# Changing a nanobody against ubiquitin-conjugating enzyme E2 W

The target was ubiquitin-conjugating enzyme E2 W, and the binder was a 118-residue nanobody. All structures and binding effects here came from computation rather than experiment.

Target sequence: MCHLFQQGEKFELEFNFGPNYPLESPQVIFVGNNVPIHPHIYSNGHICLDVLYNHWSPVQTVASICLSLQSMLSSCTKKEPPPDNATYVKTARANPKHTAWAFHDDTV

Starting design: QVQLVESGGGLVQPGGSLRLSCVASGFDVRFASMNWFRQAPGKEREFVAGVYSLGGGTYYADSVKGRFTVSRDDAKNTVYLQMNSLKPEDTGVYYCKRPLPSEAGSLWGQGTQVTVSS

Numbering runs sequentially along each chain, without an antibody scheme. The starting design used all three CDR loops. In CDR1, Phe31 rested against the target's His40, Leu49, Ser71 and Met72. In CDR2, Ser53 hydrogen-bonded to the target's Asp50. CDR3 stretched from the target's Pro39, bonded by Arg98, to its Tyr88 and Trp101, touched by Pro101. Each step was compared with the working design, the best so far.

## Step 1: P101T and S102E

The P101T/S102E variant looked like a worse binder in the predictions. In CDR3, Pro101 had packed against the target's Tyr88, Thr99 and Trp101, and Ser102 had made a backbone hydrogen bond to its Asp84. The variant could not be placed reliably. Glutamate beside Asp84 may have been repelled, but neither change was tested alone.

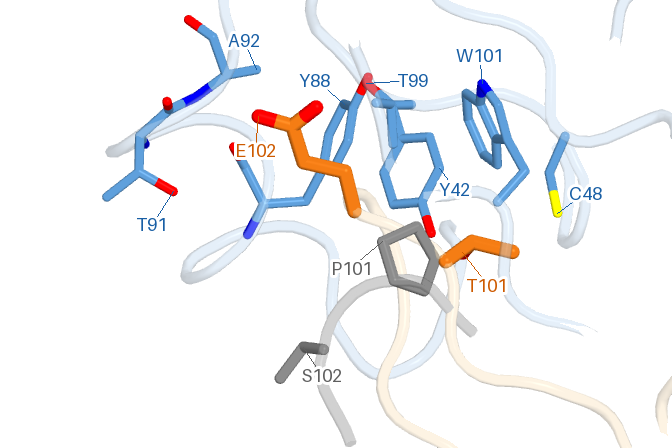
P101T and S102E, overlaid on the earlier pose near target Tyr88 and Trp101, with old side chains gray, new ones orange and target residues blue. Throughout, dashed lines are the polar contacts of just the one model drawn; the description keeps to bonds found in a majority of the models.

## Step 2: R30Y and S102L

Together, R30Y and S102L were predicted to be roughly neutral for binding. Arg30 in CDR1 had only grazed the target, and tyrosine found no lasting contact. Leu102 packed against the target's Thr87 instead of bonding to Asp84. Gains and losses elsewhere may have balanced, and neither change was kept.

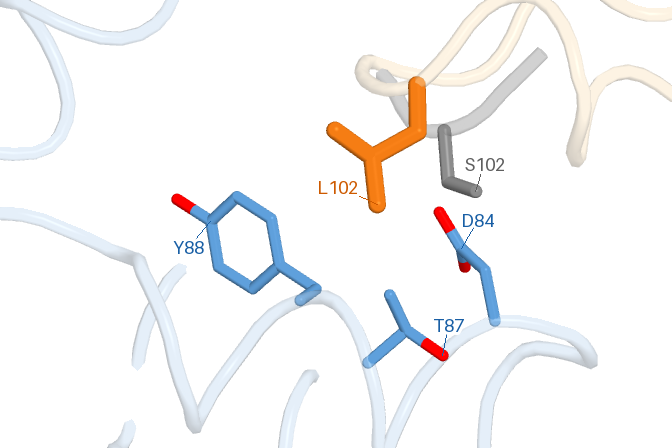
S102L beside target Asp84, Thr87 and Tyr88.

## Step 3: F31W and Y59N

Built from the working design, the F31W/Y59N variant was computed to be neither stronger nor weaker. The changes enlarged the CDR1 ring beside the target's Leu49 and Met72 and removed a CDR2 tyrosine bonded to its His104 backbone. The new pose was uncertain, so contacts could not explain the tie. The starting design stayed.

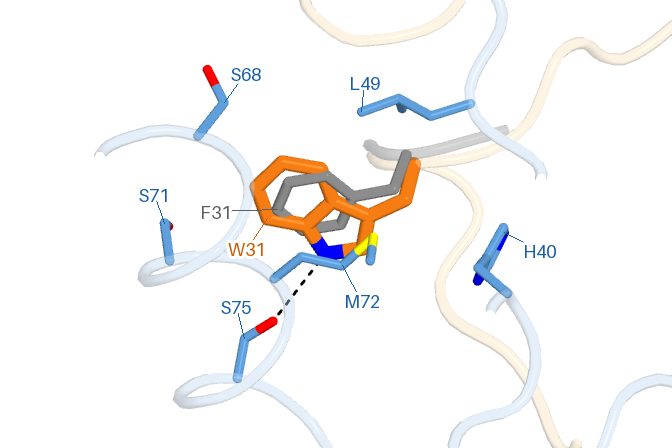
F31W among target His40, Leu49, Ser71 and Met72.

## Step 4: L54F

With L54F, the binder was predicted to bind less tightly. Leu54 in CDR2 had nestled against the target's Leu49 and Val51. No dependable pose emerged for phenylalanine, whose rigid ring perhaps fitted this aliphatic patch poorly.

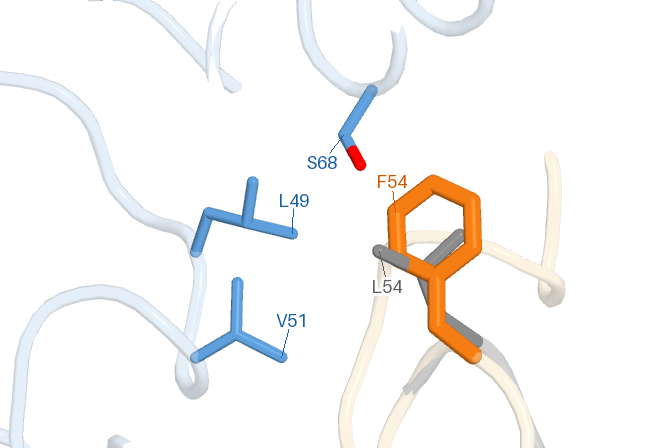
L54F near target Leu49, Val51 and Ser68.

## Step 5: S53A and L54M

According to the model, S53A with L54M likely diminished binding. Alanine removed a hydroxyl bonded to the target's Asp50, while methionine replaced the branched leucine with a flexible chain. The binder's placement was unclear, and either change could have been responsible.

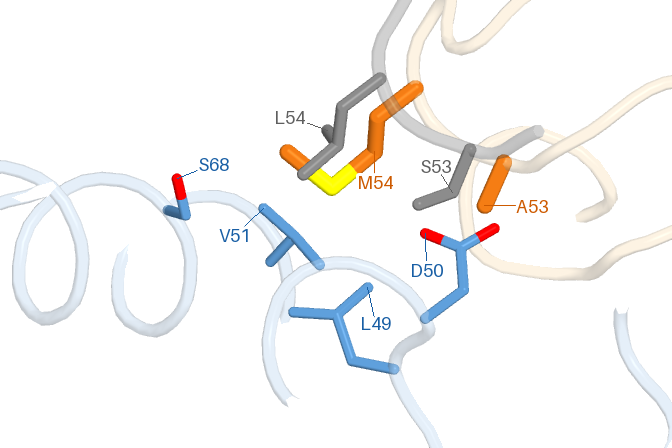
S53A and L54M near target Leu49, Asp50 and Val51.

## Step 6: Y59W and P99L

The Y59W/P99L variant looked like a poorer binder in the model. Tyr59 had contacted the target's His104, and Pro99 in CDR3 had lain against its Ala102 and Phe103. Added bulk or lost proline rigidity might have mattered, though there was no trustworthy pose to check.

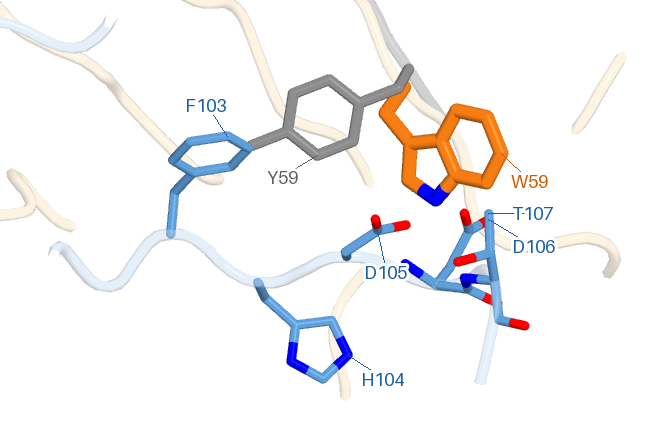
Y59W, overlaid on the earlier pose, beside target Phe103, His104 and Asp105.

## Step 7: D28N and L100K

D28N with L100K was predicted to be detrimental. Asp28 in CDR1 had hydrogen-bonded to the target's Ser75, and Leu100 in CDR3 had packed against its Pro83 and Asp84. Lysine might seem a natural partner for Asp84, but no settled pose appeared, and the two changes could not be separated.

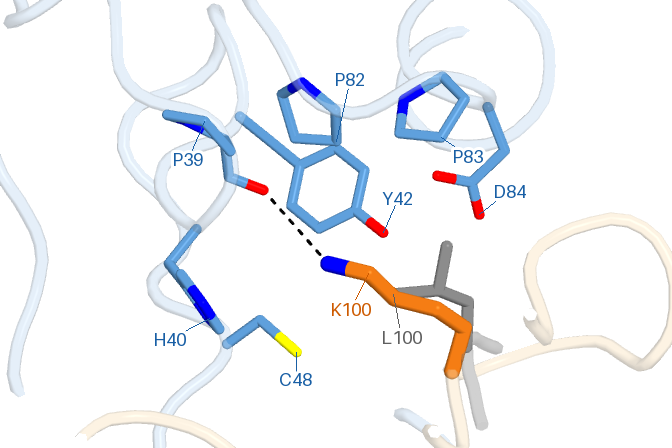
L100K near target Tyr42, Pro83 and Asp84.

## Step 8: R98L

The R98L variant was the weaker binder by prediction. Arg98 had hydrogen-bonded to the target's His40 and Pro39 backbone. A leucine side chain can make neither bond, which plausibly removed a CDR3 anchor, although the resulting pose was unreliable.

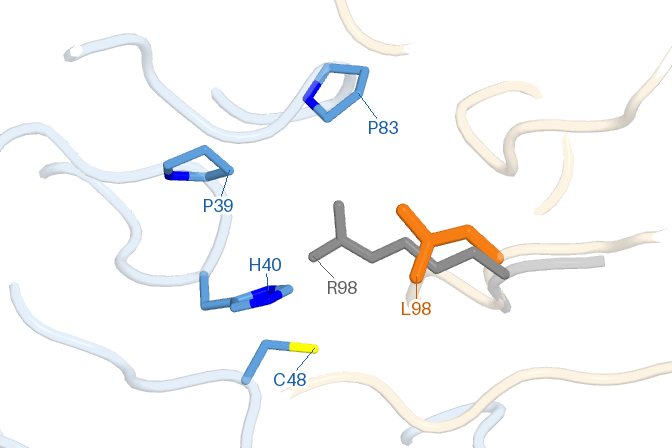
R98L near target Pro39 and His40.

## Step 9: P101M

With P101M, the binder was predicted to bind far more tightly. Proline had touched the target's Tyr88, Thr99 and Trp101. Methionine kept Tyr88 and Trp101, reached the target's Tyr42, Cys48 and Tyr53, and made a backbone hydrogen bond to Tyr42. Its long, flexible side chain probably filled this aromatic pocket better. The neighboring Ser102 also gained a hydrogen bond to the target's Asp84. This became the working design.

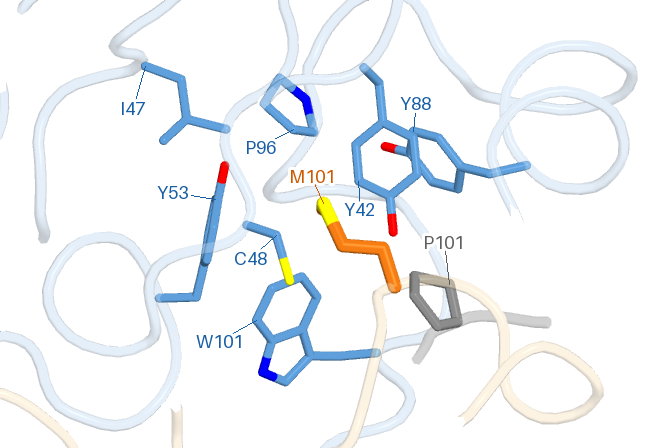
P101M among target Tyr42, Cys48, Tyr53, Tyr88 and Trp101.

## Step 10: L100G and M101P

From what the model said, L100G with M101P likely diminished binding greatly. The pair removed leucine's packing against the target's Pro83 and took methionine out of the pocket, leaving no convincing pose. Restoring proline alone would have undone the previous gain, so this revealed little about glycine.

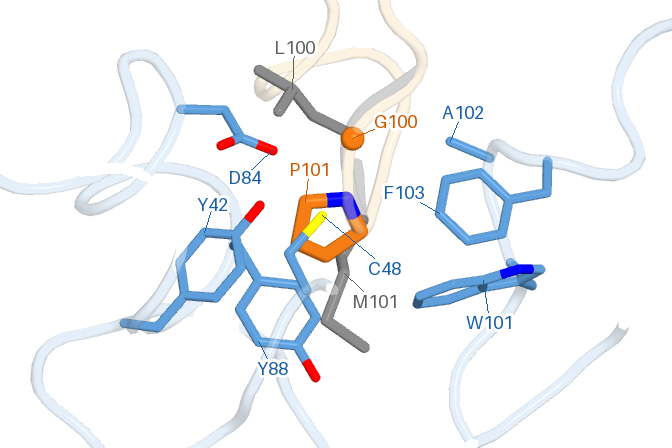
L100G and M101P, overlaid on the earlier pose, near target Tyr42, Asp84 and Trp101.

## Step 11: L100T and G105N

The L100T/G105N variant looked like a far worse binder in the predictions. Thr100 hydrogen-bonded to the target's Asp84, and Asn105 in CDR3 packed against that residue, which glycine had only brushed. However, position 100 left the target's Pro83, and Arg98 lost its bond to His40. The new polar contacts apparently did not compensate, though neither change could be singled out.

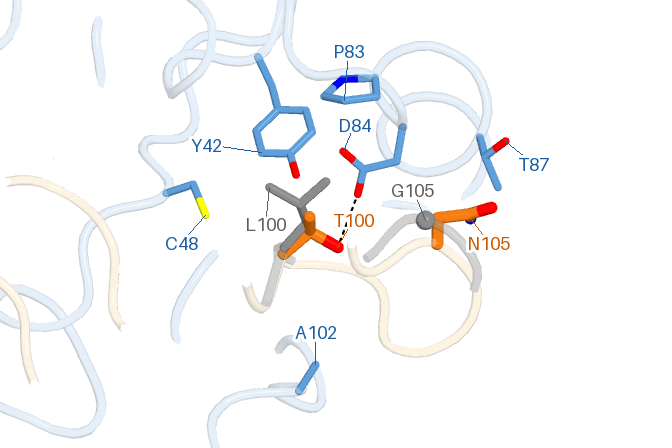
L100T and G105N near target Pro83, Asp84 and Thr87.

## Step 12: L100H

Applied alone, L100H was predicted to be strongly detrimental. Histidine left the target's Pro83 and Asp84, packed against its Cys48, and hydrogen-bonded to its Tyr42 and Ala102. Meanwhile, Arg98 lost its bonds to the target's Pro39 and His40, and Met101 lost its bond to Tyr42. Leucine may therefore have helped hold its neighbors in position.

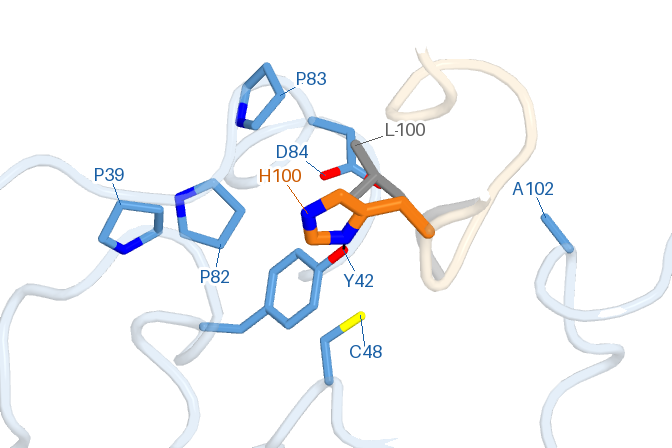
L100H among target Tyr42, Cys48, Pro83 and Ala102.

## Step 13: G26H and Y59K

The G26H/Y59K variant was computed to be the stronger binder, and it became the working design. Gly26 in CDR1 had scarcely reached the target's Pro39, whereas histidine packed against its Lys78 and hydrogen-bonded to its Glu80. Position 59 had no stable contact just before or after the change. The contacts pointed to histidine, but a contribution from lysine could not be excluded.

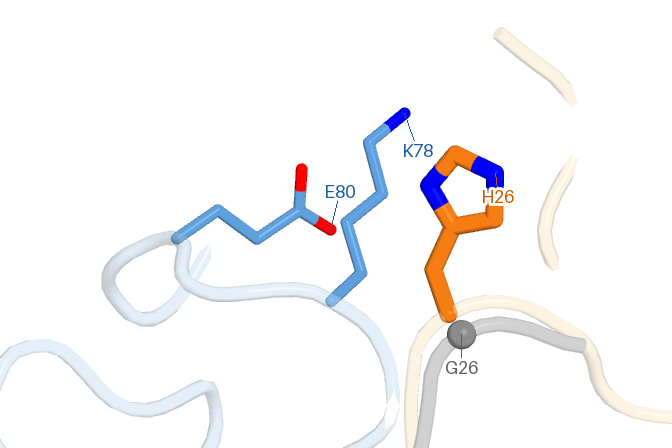
G26H beside target Lys78 and Glu80.

## Step 14: D28I and S33A

With D28I and S33A, both in CDR1, the binder was expected to bind more tightly, and both were carried forward. Ile28 kept aspartate's packing against the target's Ser75 and added a backbone hydrogen bond to its His40, which Phe27 now touched too. Ala33 packed against the target's Asp50, where serine had hydrogen-bonded. Better seating of CDR1 may have outweighed that loss and the loss of Arg98's bond to His40.

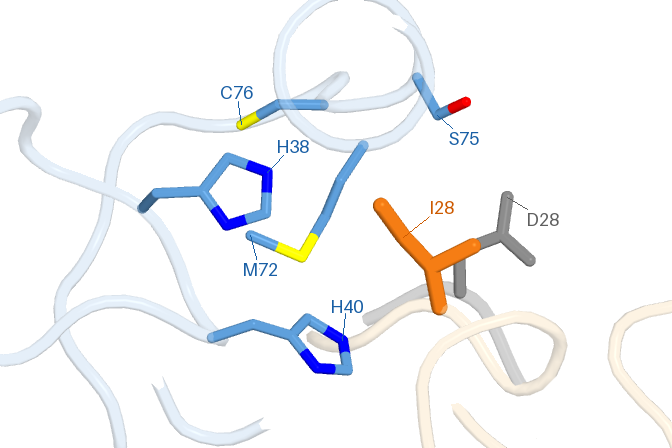
D28I near target His40, Met72 and Ser75.

## Step 15: S53Y

The model suggested that S53Y likely had little effect on binding. Tyrosine kept the backbone bond to the target's Asp50, gave up the side-chain one, packed against its Leu49 and Val51, and hydrogen-bonded to its Ser68. However, Phe31 and Gly56 lost backbone bonds to the target's His40 and His55, respectively. The trade seemed even, and serine stayed.

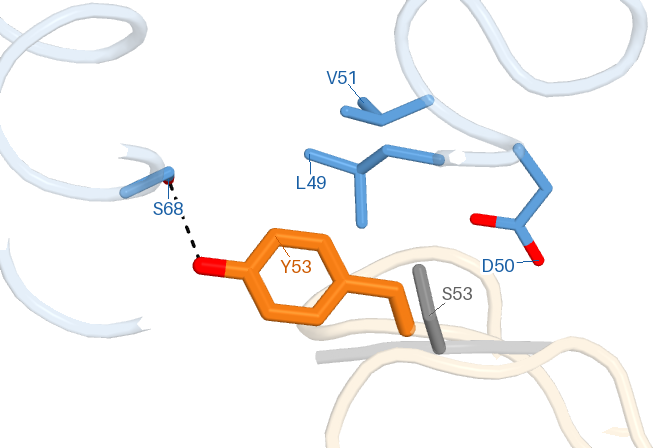
S53Y near target Leu49, Asp50, Val51 and Ser68.

## Step 16: I28D and K59Y

The I28D/K59Y variant, which restored two starting residues, looked like a far worse binder in the model. Asp28 hydrogen-bonded to the target's Ser75 but lacked isoleucine's backbone bond to His40. Tyr59 packed against the target's His104, while Leu107 in CDR3 left its Pro83. The contacts did not fully explain so large a drop, and either reversal could have contributed.

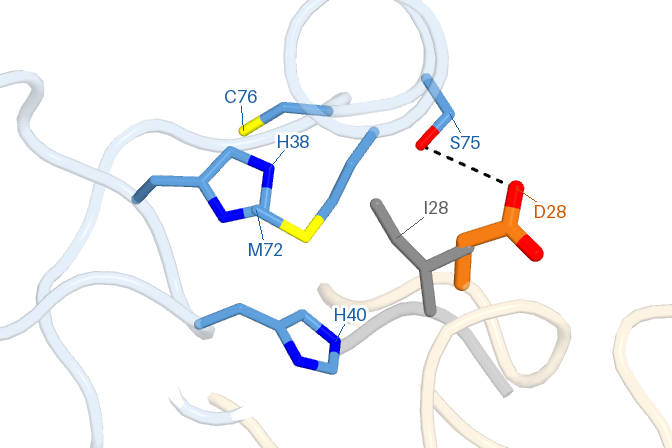
I28D near target His40, Ser75 and Cys76.

## The final design

The best design came from step 14 and carried G26H, D28I, S33A, Y59K and P101M. It was predicted to bind far better than the start, with a confidently modelled interface that included framework contacts to the target's Asp106, Thr107 and Val108.

Final design: QVQLVESGGGLVQPGGSLRLSCVASHFIVRFAAMNWFRQAPGKEREFVAGVYSLGGGTKYADSVKGRFTVSRDDAKNTVYLQMNSLKPEDTGVYYCKRPLMSEAGSLWGQGTQVTVSS

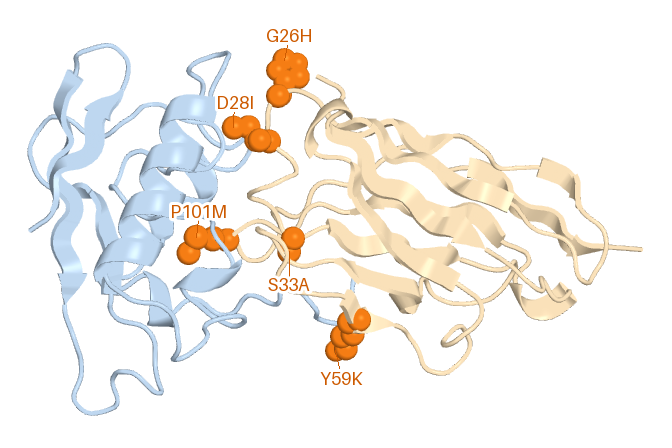
The final complex, with the target pale blue, the binder pale orange and side chains that differ from the start as orange spheres.

## What this target wants from a binder

The predictions most clearly favored a long, flexible, hydrophobic side chain, methionine, at binder position 101, in the pocket formed by the target's Tyr42, Cys48, Tyr53, Tyr88 and Trp101. Beside it, they favored Leu100 against the target's Pro83 and hydrogen-bonding Arg98 at its Pro39.

In CDR1, aromatic Phe31 and hydrophobic Ile28 held the target's His40 through their backbones, and polar His26 reached its Glu80. His26, Ile28, small Ala33 and CDR2's Lys59 were favored only in pairs. The target's Asp50 accepted serine or tyrosine at binder position 53.

The predictions argued against histidine at 100, leucine at 98, phenylalanine at 54, returning to proline at 101, and restoring Asp28 and Tyr59 together. Every variant that replaced Leu100 fared worse, even when it made new hydrogen bonds.